A binder of this acyl carrier protein from an unclassified Streptomyces has two kinds of chemistry to satisfy at once. The largely helical site offers nonpolar side chains, including L16, V20 and V59, beside the carboxylates of D19 and E55. The former are best shielded from water, while the latter need polar partners if water is taken away.

Target sequence: MDSMRIDTDRATRRALIRDVAVAIFSAEPAAVEAATDFEKDLDVDSLLAVEFVVELESVLGVPLHVDQIPALMAGLDGAYDTVAETAGW

The starting binder is a nanobody: QVQLQESGGGLVQAGGSLRLSCAASGIIISDNIMAWYRQTPGKQRERIAIISASRAALYVDSVKGRFTISRDDAKNTMYLQMNSLIPEDTAVYYCNLQPLRSGHQIKFWGRGTQVTVSS

Here is the predicted structure of the unmutated complex.
């Protein structure tokens, strides 16, 4: 089983999503890690949410859509899961 | 004013190695995502590696295992170590900085450095 290699890929991709969230939302890394609702916990408005989706698509190379915003705002693990499902990771 | 300066390109035989550098001025790279792109004549510019502020890195399949992106934030410089080069790696290589906090759609580019891999 390649669990160590699979965990490394997930950790790398998750770290990229976190770094985008930190920068776009002007939030501390720990706050991004702790949030379960980016809009509520980090005061993310609709403009920032769209900016996050656009930038995330650019950084990860995965075609994302604005109708995925509610799922992408459900904390870092929710965002990861949404991107992973879209990308087929 | 932001400037990105690539160096380290040149002519190398297949199987050889090169290390590219991208020195930034007018902006501090430590908070920013950086990437290497390459372009061959007649094709669109392709992103081949990306590195986050926390040094998480992703690669396209064609270079994975052969190329390594890195950054030295103290020197304000990003690198690309290219090993096991093949003629298909021949391209102009561009440094890219995407400032995530500077506003929408601003990306900075270097002027490129030629890498030529002879068979």
């Amino acid at each position: 089983m390649d669990s160590m290699r699979i965990d490394t890929d997930r950790a790398t991709r998750r770290a990229l999503i976190r770094d985008v969230a930190v920068a776009i939302f002007s939030a501390e890394p720990a706050a991004v890690e702790a949030a379960t609702d980016f809009e509520k916990d980090l005061d993310v408005d609709s403009l920032l949410a769209v900016e996050f989706v656009v930038e995330l698509e650019s950084v990860l190379g995965v075609p994302l859509h604005v109708d995925q915003i509610p799922a992408l705002m459900a904390g870092l693990d929710g965002a990861y899961d949404t991107v992973a499902e879209t990308a087929g990771w | 004013q932001v400037q990105l300066q690539e160096s380290g390109g040149g002519l190398v035989q297949a199987g050889g190695s090169l290390r590219l550098s991208c020195a930034a001025s007018g902006i501090i790279i430590s908070d920013n995502i950086m990437a290497w792109y390459r372009q061959t004549p007649g094709k669109q510019r392709e992103r081949i590696a990306i590195i986050s502020a926390s040094r998480a890195a992703l690669y396209v399949d064609s270079v994975k295992g052969r190329f390594t992106i890195s950054r030295d934030d103290a020197k304000n410089t990003m690198y690309l170590q290219m090993n096991s080069l093949i003629p298909e790696d021949t391209a102009v290589y561009y440094c890219n900085l995407q400032p995530l906090r500077s506003g929408h759609q601003i990306k900075f580019w270097g002027r490129g450095t030629q890498v030529t891999v002879s068979s």

Both chains are numbered sequentially, with no antibody numbering scheme. The structures are computed, and so is each change in binding, which reflects how a structure prediction model judges that variant's interface.

At the outset, the binder's I33 and I50 rest against the target's V59, and its A56 and L58 against the target's L16. The binder's S52 and S54 hydrogen-bond to the target's D19, its Q98 to E55, and its framework R47 to the backbone of S58 and V59.

## Variant 1: A56N/H104D

With A56N/H104D in the binder, predicted binding drops. A56 in CDR2 lies against the target's T12 and L16, whereas H104 in CDR3 has no regular partner. A larger, polar asparagine may suit that patch poorly, but the variant cannot be placed reliably on the target, so the cause is uncertain. The starting design remains the running best.

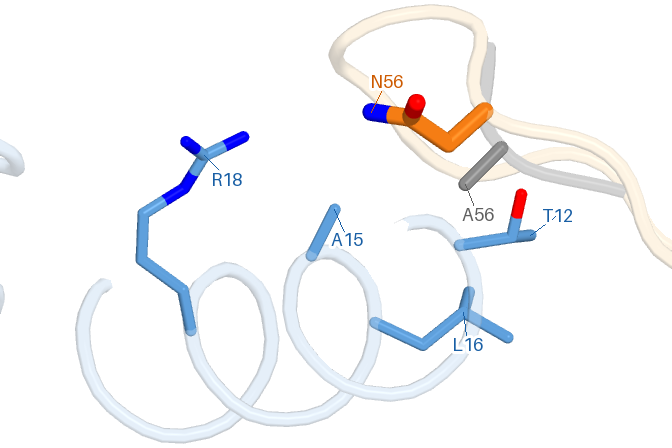
A56N near the target's T12, A15, L16 and R18, with the old side chain gray, the new one orange and target residues blue. Throughout, dashed lines are the polar contacts of just the one model drawn; some don't hold up in repeat predictions, and the text doesn't count them.

## Variant 2: I28S/H104F

The I28S/H104F binder is predicted to perform like the running best. Position 28 in CDR1 stays clear of the target with either side chain, and the new ring at 104 only grazes the target's E51. Neither change appears to bury much surface, and neither is kept.

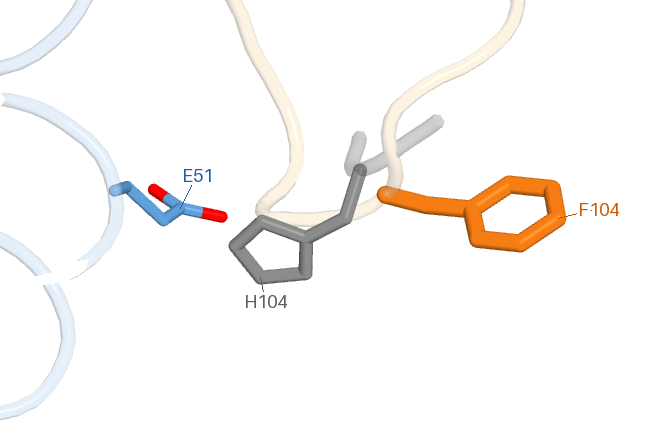
H104F with the target's E51.

## Variant 3: S52G

Introducing S52G increases the binder's predicted affinity. The CDR2 serine contacts the target's L16 and hydrogen-bonds to D19; glycine merely brushes both. The binder's S54 also loses its bond to the target's R18, but the backbone of A53 gains one to D19. Removing the side chain may let this loop present its main chain to the carboxylate. This variant becomes the running best.

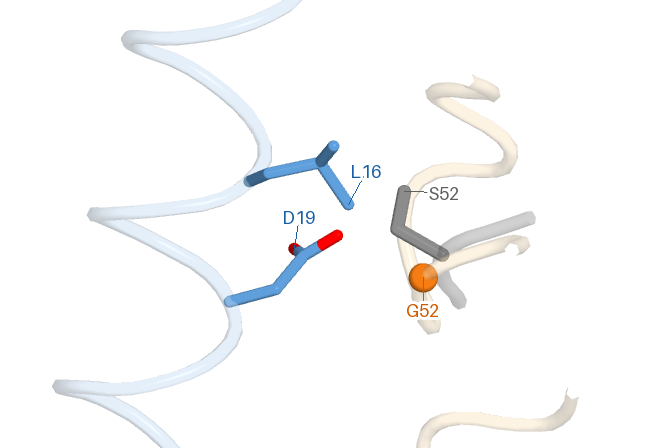
S52G beside the target's L16 and D19.

## Variant 4: G52S/P99I

Applied to the running best, G52S/P99I disfavors binding in the model. The restored serine again bonds to the target's D19, and the binder's A53 loses its backbone bond to that residue. Position 99 in CDR3 makes no lasting contact either way. The exchange at D19 is a plausible cause, although P99I is not excluded. The pair is dropped.

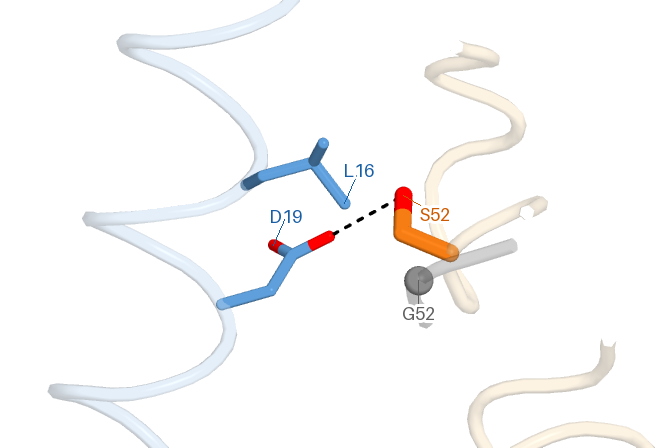
G52S beside the target's L16 and D19.

## Variant 5: I33F/S102P

I33F/S102P yields a binder predicted to be tighter. In CDR1, isoleucine reaches the target's V20 and V59, and phenylalanine extends that coverage to L16 and D19, as a broad ring can on a mostly nonpolar surface. In CDR3, proline meets the target's L48, where serine had no partner.

The binder's G103 also gains a backbone hydrogen bond to the target's E51, and its L58 moves from T12 and R13 to L60. Both substitutions are carried forward, with their separate contributions unresolved here.

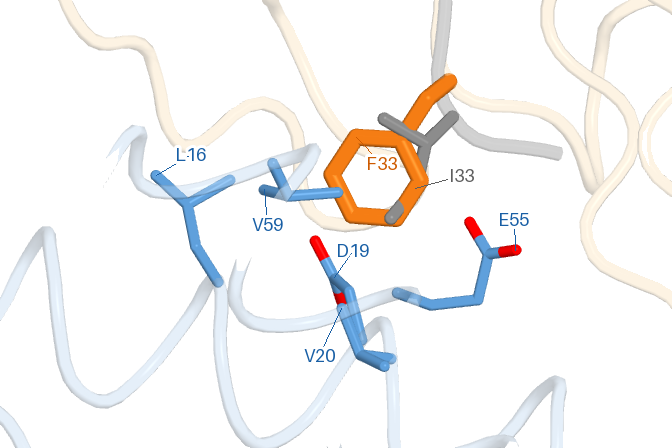
I33F among the target's L16, D19, V20, E55 and V59.

## Variant 6: P102E

On trying P102E, modelled binding holds steady. Glutamate gives up proline's contact with the target's L48, while the binder's G103 loses its bond to E51 and its L100 parts from V20. These contacts seem dispensable, which points to F33 as the likelier source of the preceding gain. Proline stays.

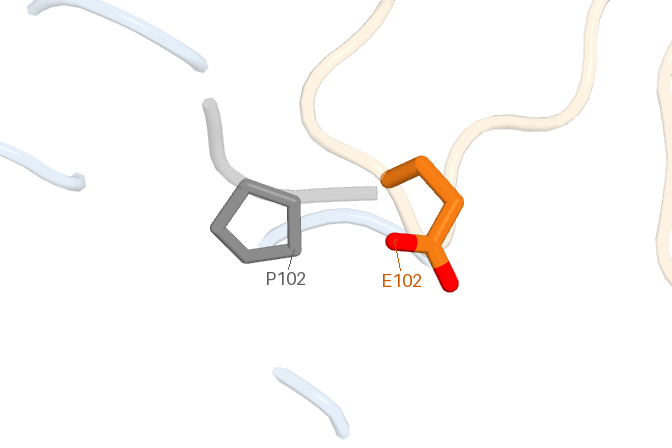
P102E, with the old binder laid onto the new pose and no target residue close enough to draw.

## Variant 7: A53H/A56L

The A53H/A56L binder is predicted to underperform the running best by a wide margin. These CDR2 alanines sit close to the target, A53 bonding to D19 through its backbone and A56 touching L16. Two bulkier side chains may crowd the helix, but no dependable pose emerges to show this or to single out either. Both alanines remain.

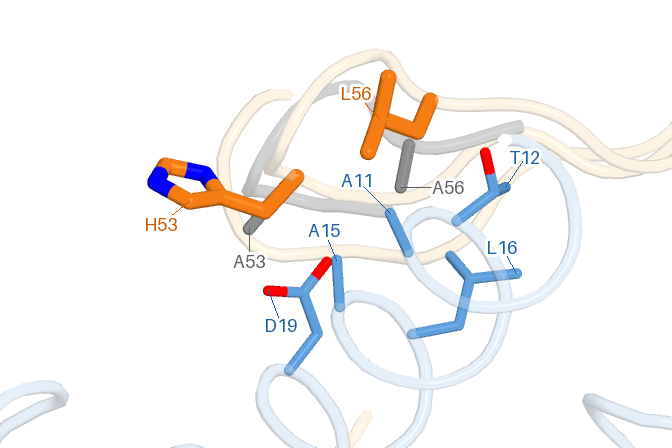
A53H/A56L with the target's A11, T12, A15, L16 and D19.

## Variant 8: A53P/Q105R

Introducing A53P/Q105R raises the computed affinity. Proline has no backbone NH to donate, so position 53 now lies against the target's D19 without the hydrogen bond. In CDR3, glutamine's hydrogen bond to the target's E55 becomes a salt bridge from arginine. A stiffer loop and a complementary charge could each help, and both substitutions enter the running best.

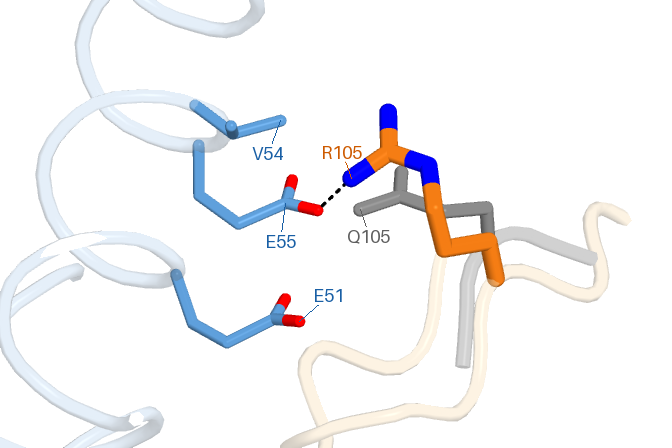
Q105R near the target's E51, V54 and E55.

## Variant 9: G52S/H104F

Applied to the running best, G52S/H104F is predicted to be binding-neutral. Serine bonds to the target's D19, the binder's S54 regains R18, and F104 finds no partner. The binder's A56 loses the target's A15, and its R105 loses the salt bridge to E55. Serine may be tolerated now because P53 has no backbone bond to forfeit. The running best stands.

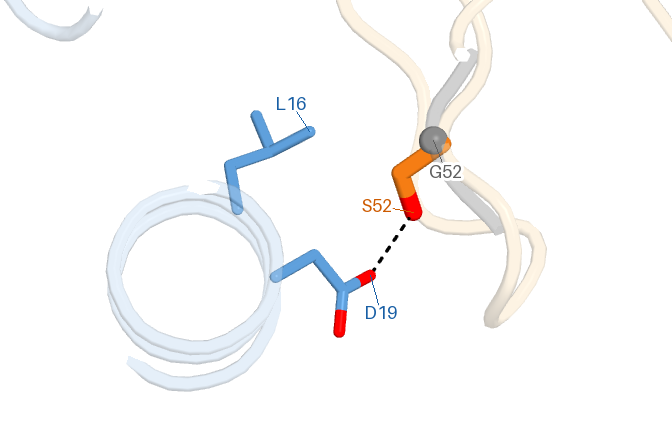
G52S with the target's L16 and D19.

## Variant 10: I50T

I50T yields a far looser binder in the prediction. Isoleucine in CDR2 sits firmly against the target's V59, which the shorter, more polar threonine scarcely reaches. The binder's L58 also loses the target's L60, and a new hydrogen bond from its K107 to the target's S58 does not compensate. Nonpolar bulk appears important here, and I50 is retained.

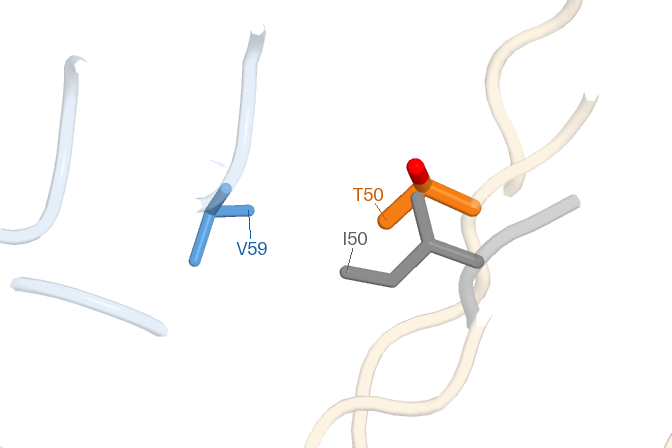
I50T opposite the target's V59.

## Variant 11: L58E/K107L

With L58E/K107L, binding drops according to the model. The binder's CDR2 leucine spans the target's L16 and L60, whereas glutamate leaves them for a salt bridge with R13. Position 107 in CDR3 has no stable contact before or after. An ion pair probably fails to repay the lost hydrophobic packing, though the substitutions are not separated. Neither is kept.

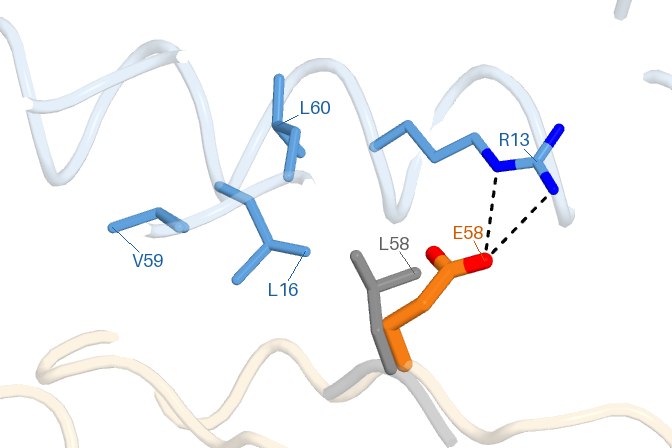
L58E among the target's R13, L16, V59 and L60.

## Variant 12: P99I

The P99I binder performs like the running best in the prediction. Neither side chain engages the target. Nearby, the binder's R105 settles against the target's E55 and its L100 slips off V20. This tolerance suggests that G52S caused the decline in variant 4, although the background has since changed. P99 stays.

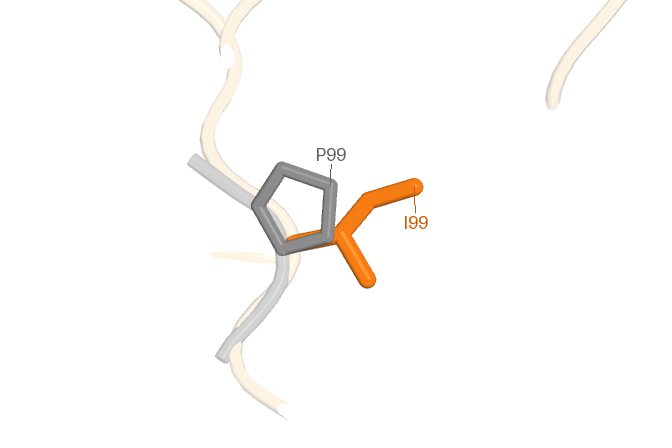
P99I, with no target residue near enough to draw.

## Variant 13: F33Y

Introducing F33Y sharply decreases predicted affinity. Tyrosine keeps the ring's contacts with the target's D19, V20 and V59, adds L16, and hydrogen-bonds to the backbone of L16 and V20. However, the binder's L58 shifts from the target's L60 to R13, and its L100 loses V20.

The hydroxyl may be costly to bury and may displace neighboring packing, so added hydrogen bonds need not mean a better fit. Phenylalanine is retained.

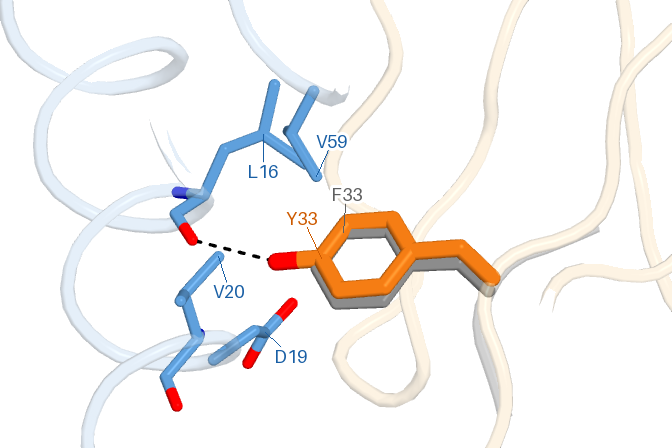
F33Y among the target's L16, D19, V20 and V59.

## Variant 14: G52S/K107E

G52S/K107E is binding-neutral in the model when applied to the running best. Serine again bonds to the target's D19, and the binder's S54 to R18, while the reversed charge at 107 has no partner. As in variant 9, glycine and serine seem interchangeable beside P53. The running best is unchanged.

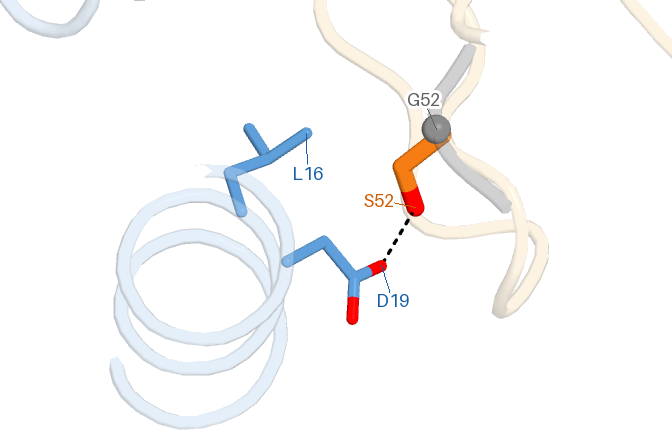
G52S next to the target's L16 and D19.

## Variant 15: S54R/L100F

S54R/L100F yields a binder expected to be looser. The CDR2 serine holds the target's D19 through both backbone and side chain; arginine loses those bonds, rests against D19 and P29, and approaches the like charge of R18. In CDR3, phenylalanine keeps leucine's contacts with the target's A23 and E55 but loses V20.

The binder's A56, L58 and Q98 also part from the target's A15, L60 and E55, respectively, although F33 gains L16. Either substitution could be responsible, and both are dropped.

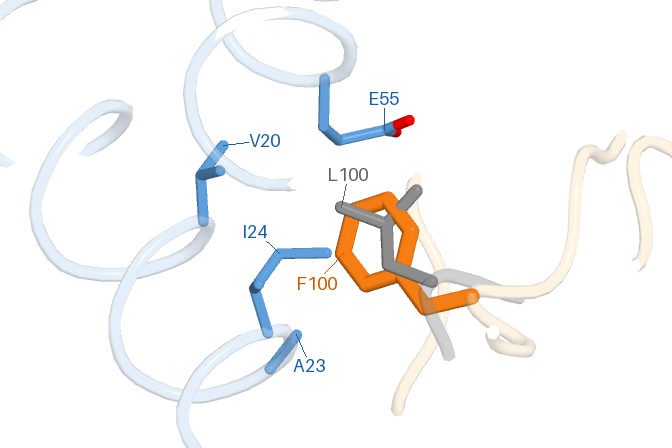
L100F near the target's V20, A23, I24 and E55.

## Variant 16: S54R

With S54R alone, predicted binding drops. Arginine now forms a salt bridge with the target's D19 in place of serine's hydrogen bonds. The binder's F33 again gains L16, while its A56 and L58 lose A15 and L60. The long side chain seems to unsettle CDR2 despite its complementary charge, which could account for variant 15 without implicating L100F. S54 stays.

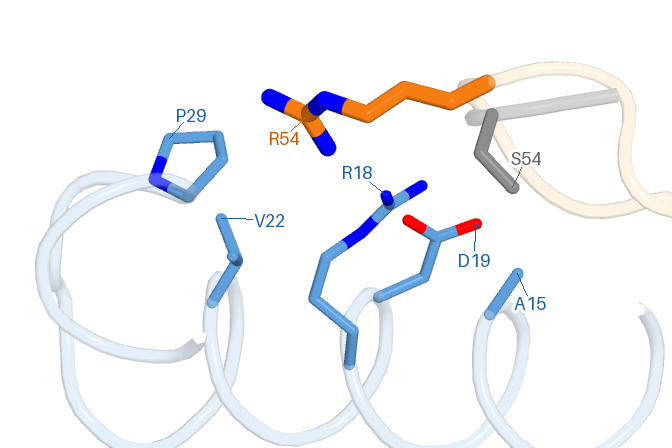
S54R with the target's A15, R18, D19, V22 and P29.

## Variant 17: I28S/I106E

The I28S/I106E binder is predicted to match the running best. Neither position 28 in CDR1 nor 106 in CDR3 holds a contact with the target, before or after, which probably explains why polar replacements are tolerated. They are not carried forward.

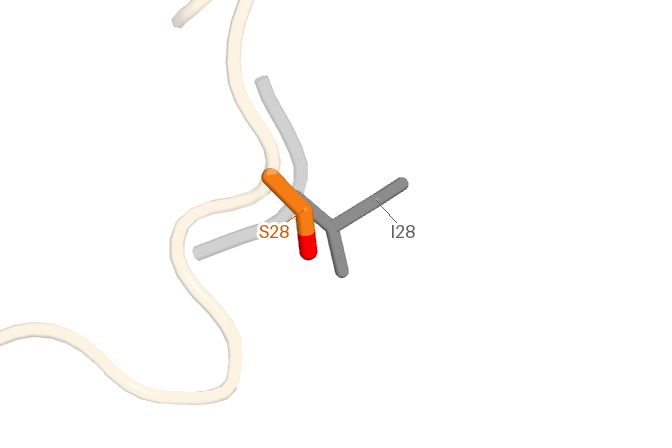
I28S, with no target residue within drawing distance.

## Variant 18: R55G

Introducing R55G leaves modelled affinity essentially unchanged. Although the binder's position 55 lies between two contacting CDR2 residues, neither arginine nor glycine engages the target. Its charge appears to contribute little, and the running best stands.

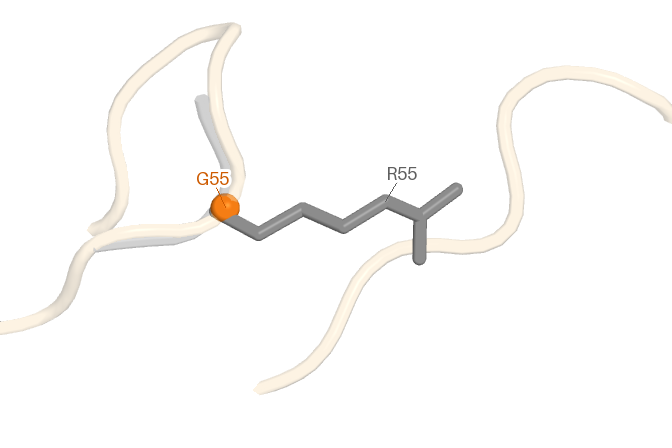
R55G, with no target residue close enough to show.

## Variant 19: P102W/R105Y

Applied to the running best, P102W/R105Y is predicted to disfavor binding. Neither aromatic residue finds a partner, so proline's contact with the target's L48 and arginine's salt bridge with E55 both vanish. The binder's Q98 also loses E55 and its L100 loses V20, while F33 gains L16.

Since variant 6 tolerates losing L48, the loss of polar partners for E55 is the likelier cause, though tryptophan's bulk may contribute. The pair is dropped.

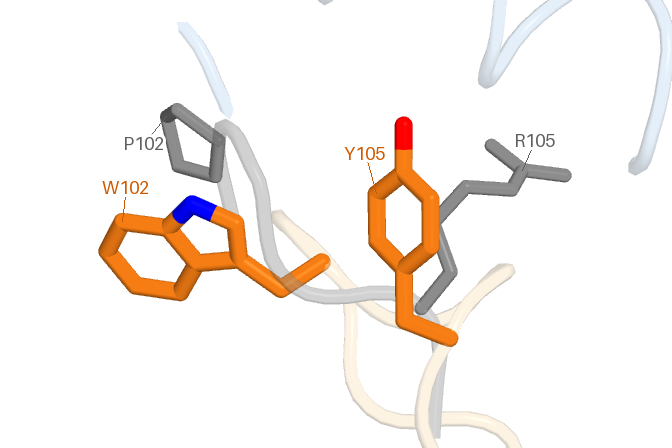
P102W/R105Y, with the old binder laid onto the new pose and no target residue near enough to draw.

## What the site asks of a binder

The overall best is variant 8, which carries I33F/S52G/A53P/S102P/Q105R. It is predicted to bind far better than the starting design, with a confidently modelled interface.

Final sequence: QVQLQESGGGLVQAGGSLRLSCAASGIIISDNFMAWYRQTPGKQRERIAIIGPSRAALYVDSVKGRFTISRDDAKNTMYLQMNSLIPEDTAVYYCNLQPLRPGHRIKFWGRGTQVTVSS

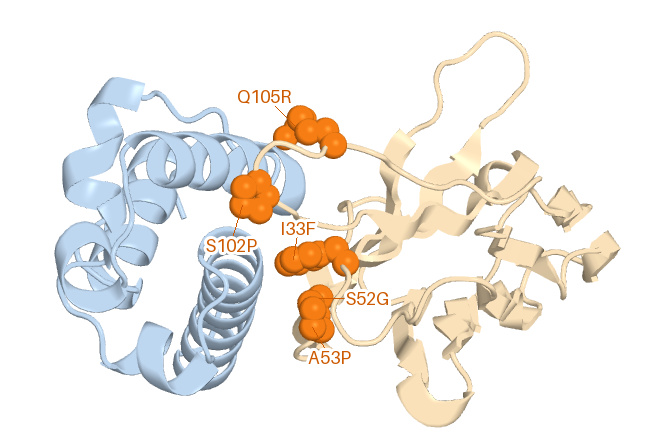
The final complex, with the target pale blue, the binder pale orange and side chains that differ from the start as orange spheres.

The predictions favor a hydrophobic center: phenylalanine at binder position 33 over the target's V20 and V59, isoleucine at 50 against V59, and leucine at 58 across L16 and L60. The binder's L100 adds contact with the target's V20 and A23, and its R47, never varied, bonds to the backbone of S58 and V59.

Around the target's D19 and L16, they favor a compact CDR2, with glycine or serine at 52 beside P53, a hydrogen-bonding serine at 54 and, less certainly, alanine at 56. At the target's E55 they favor polar partners, supplied by the binder's Q98 and R105, although the salt bridge is not indispensable. Binder positions 28, 55, 99, 102, 104, 106 and 107 each tolerate at least one replacement.

The changes to avoid, on these predictions, are a hydroxyl on the ring at 33, a smaller polar residue at 50, arginine at 54 and probably a charge at 58 or added bulk at 53 and 56. At this site, a new hydrogen bond or salt bridge is not predicted to make up for disturbed nonpolar packing.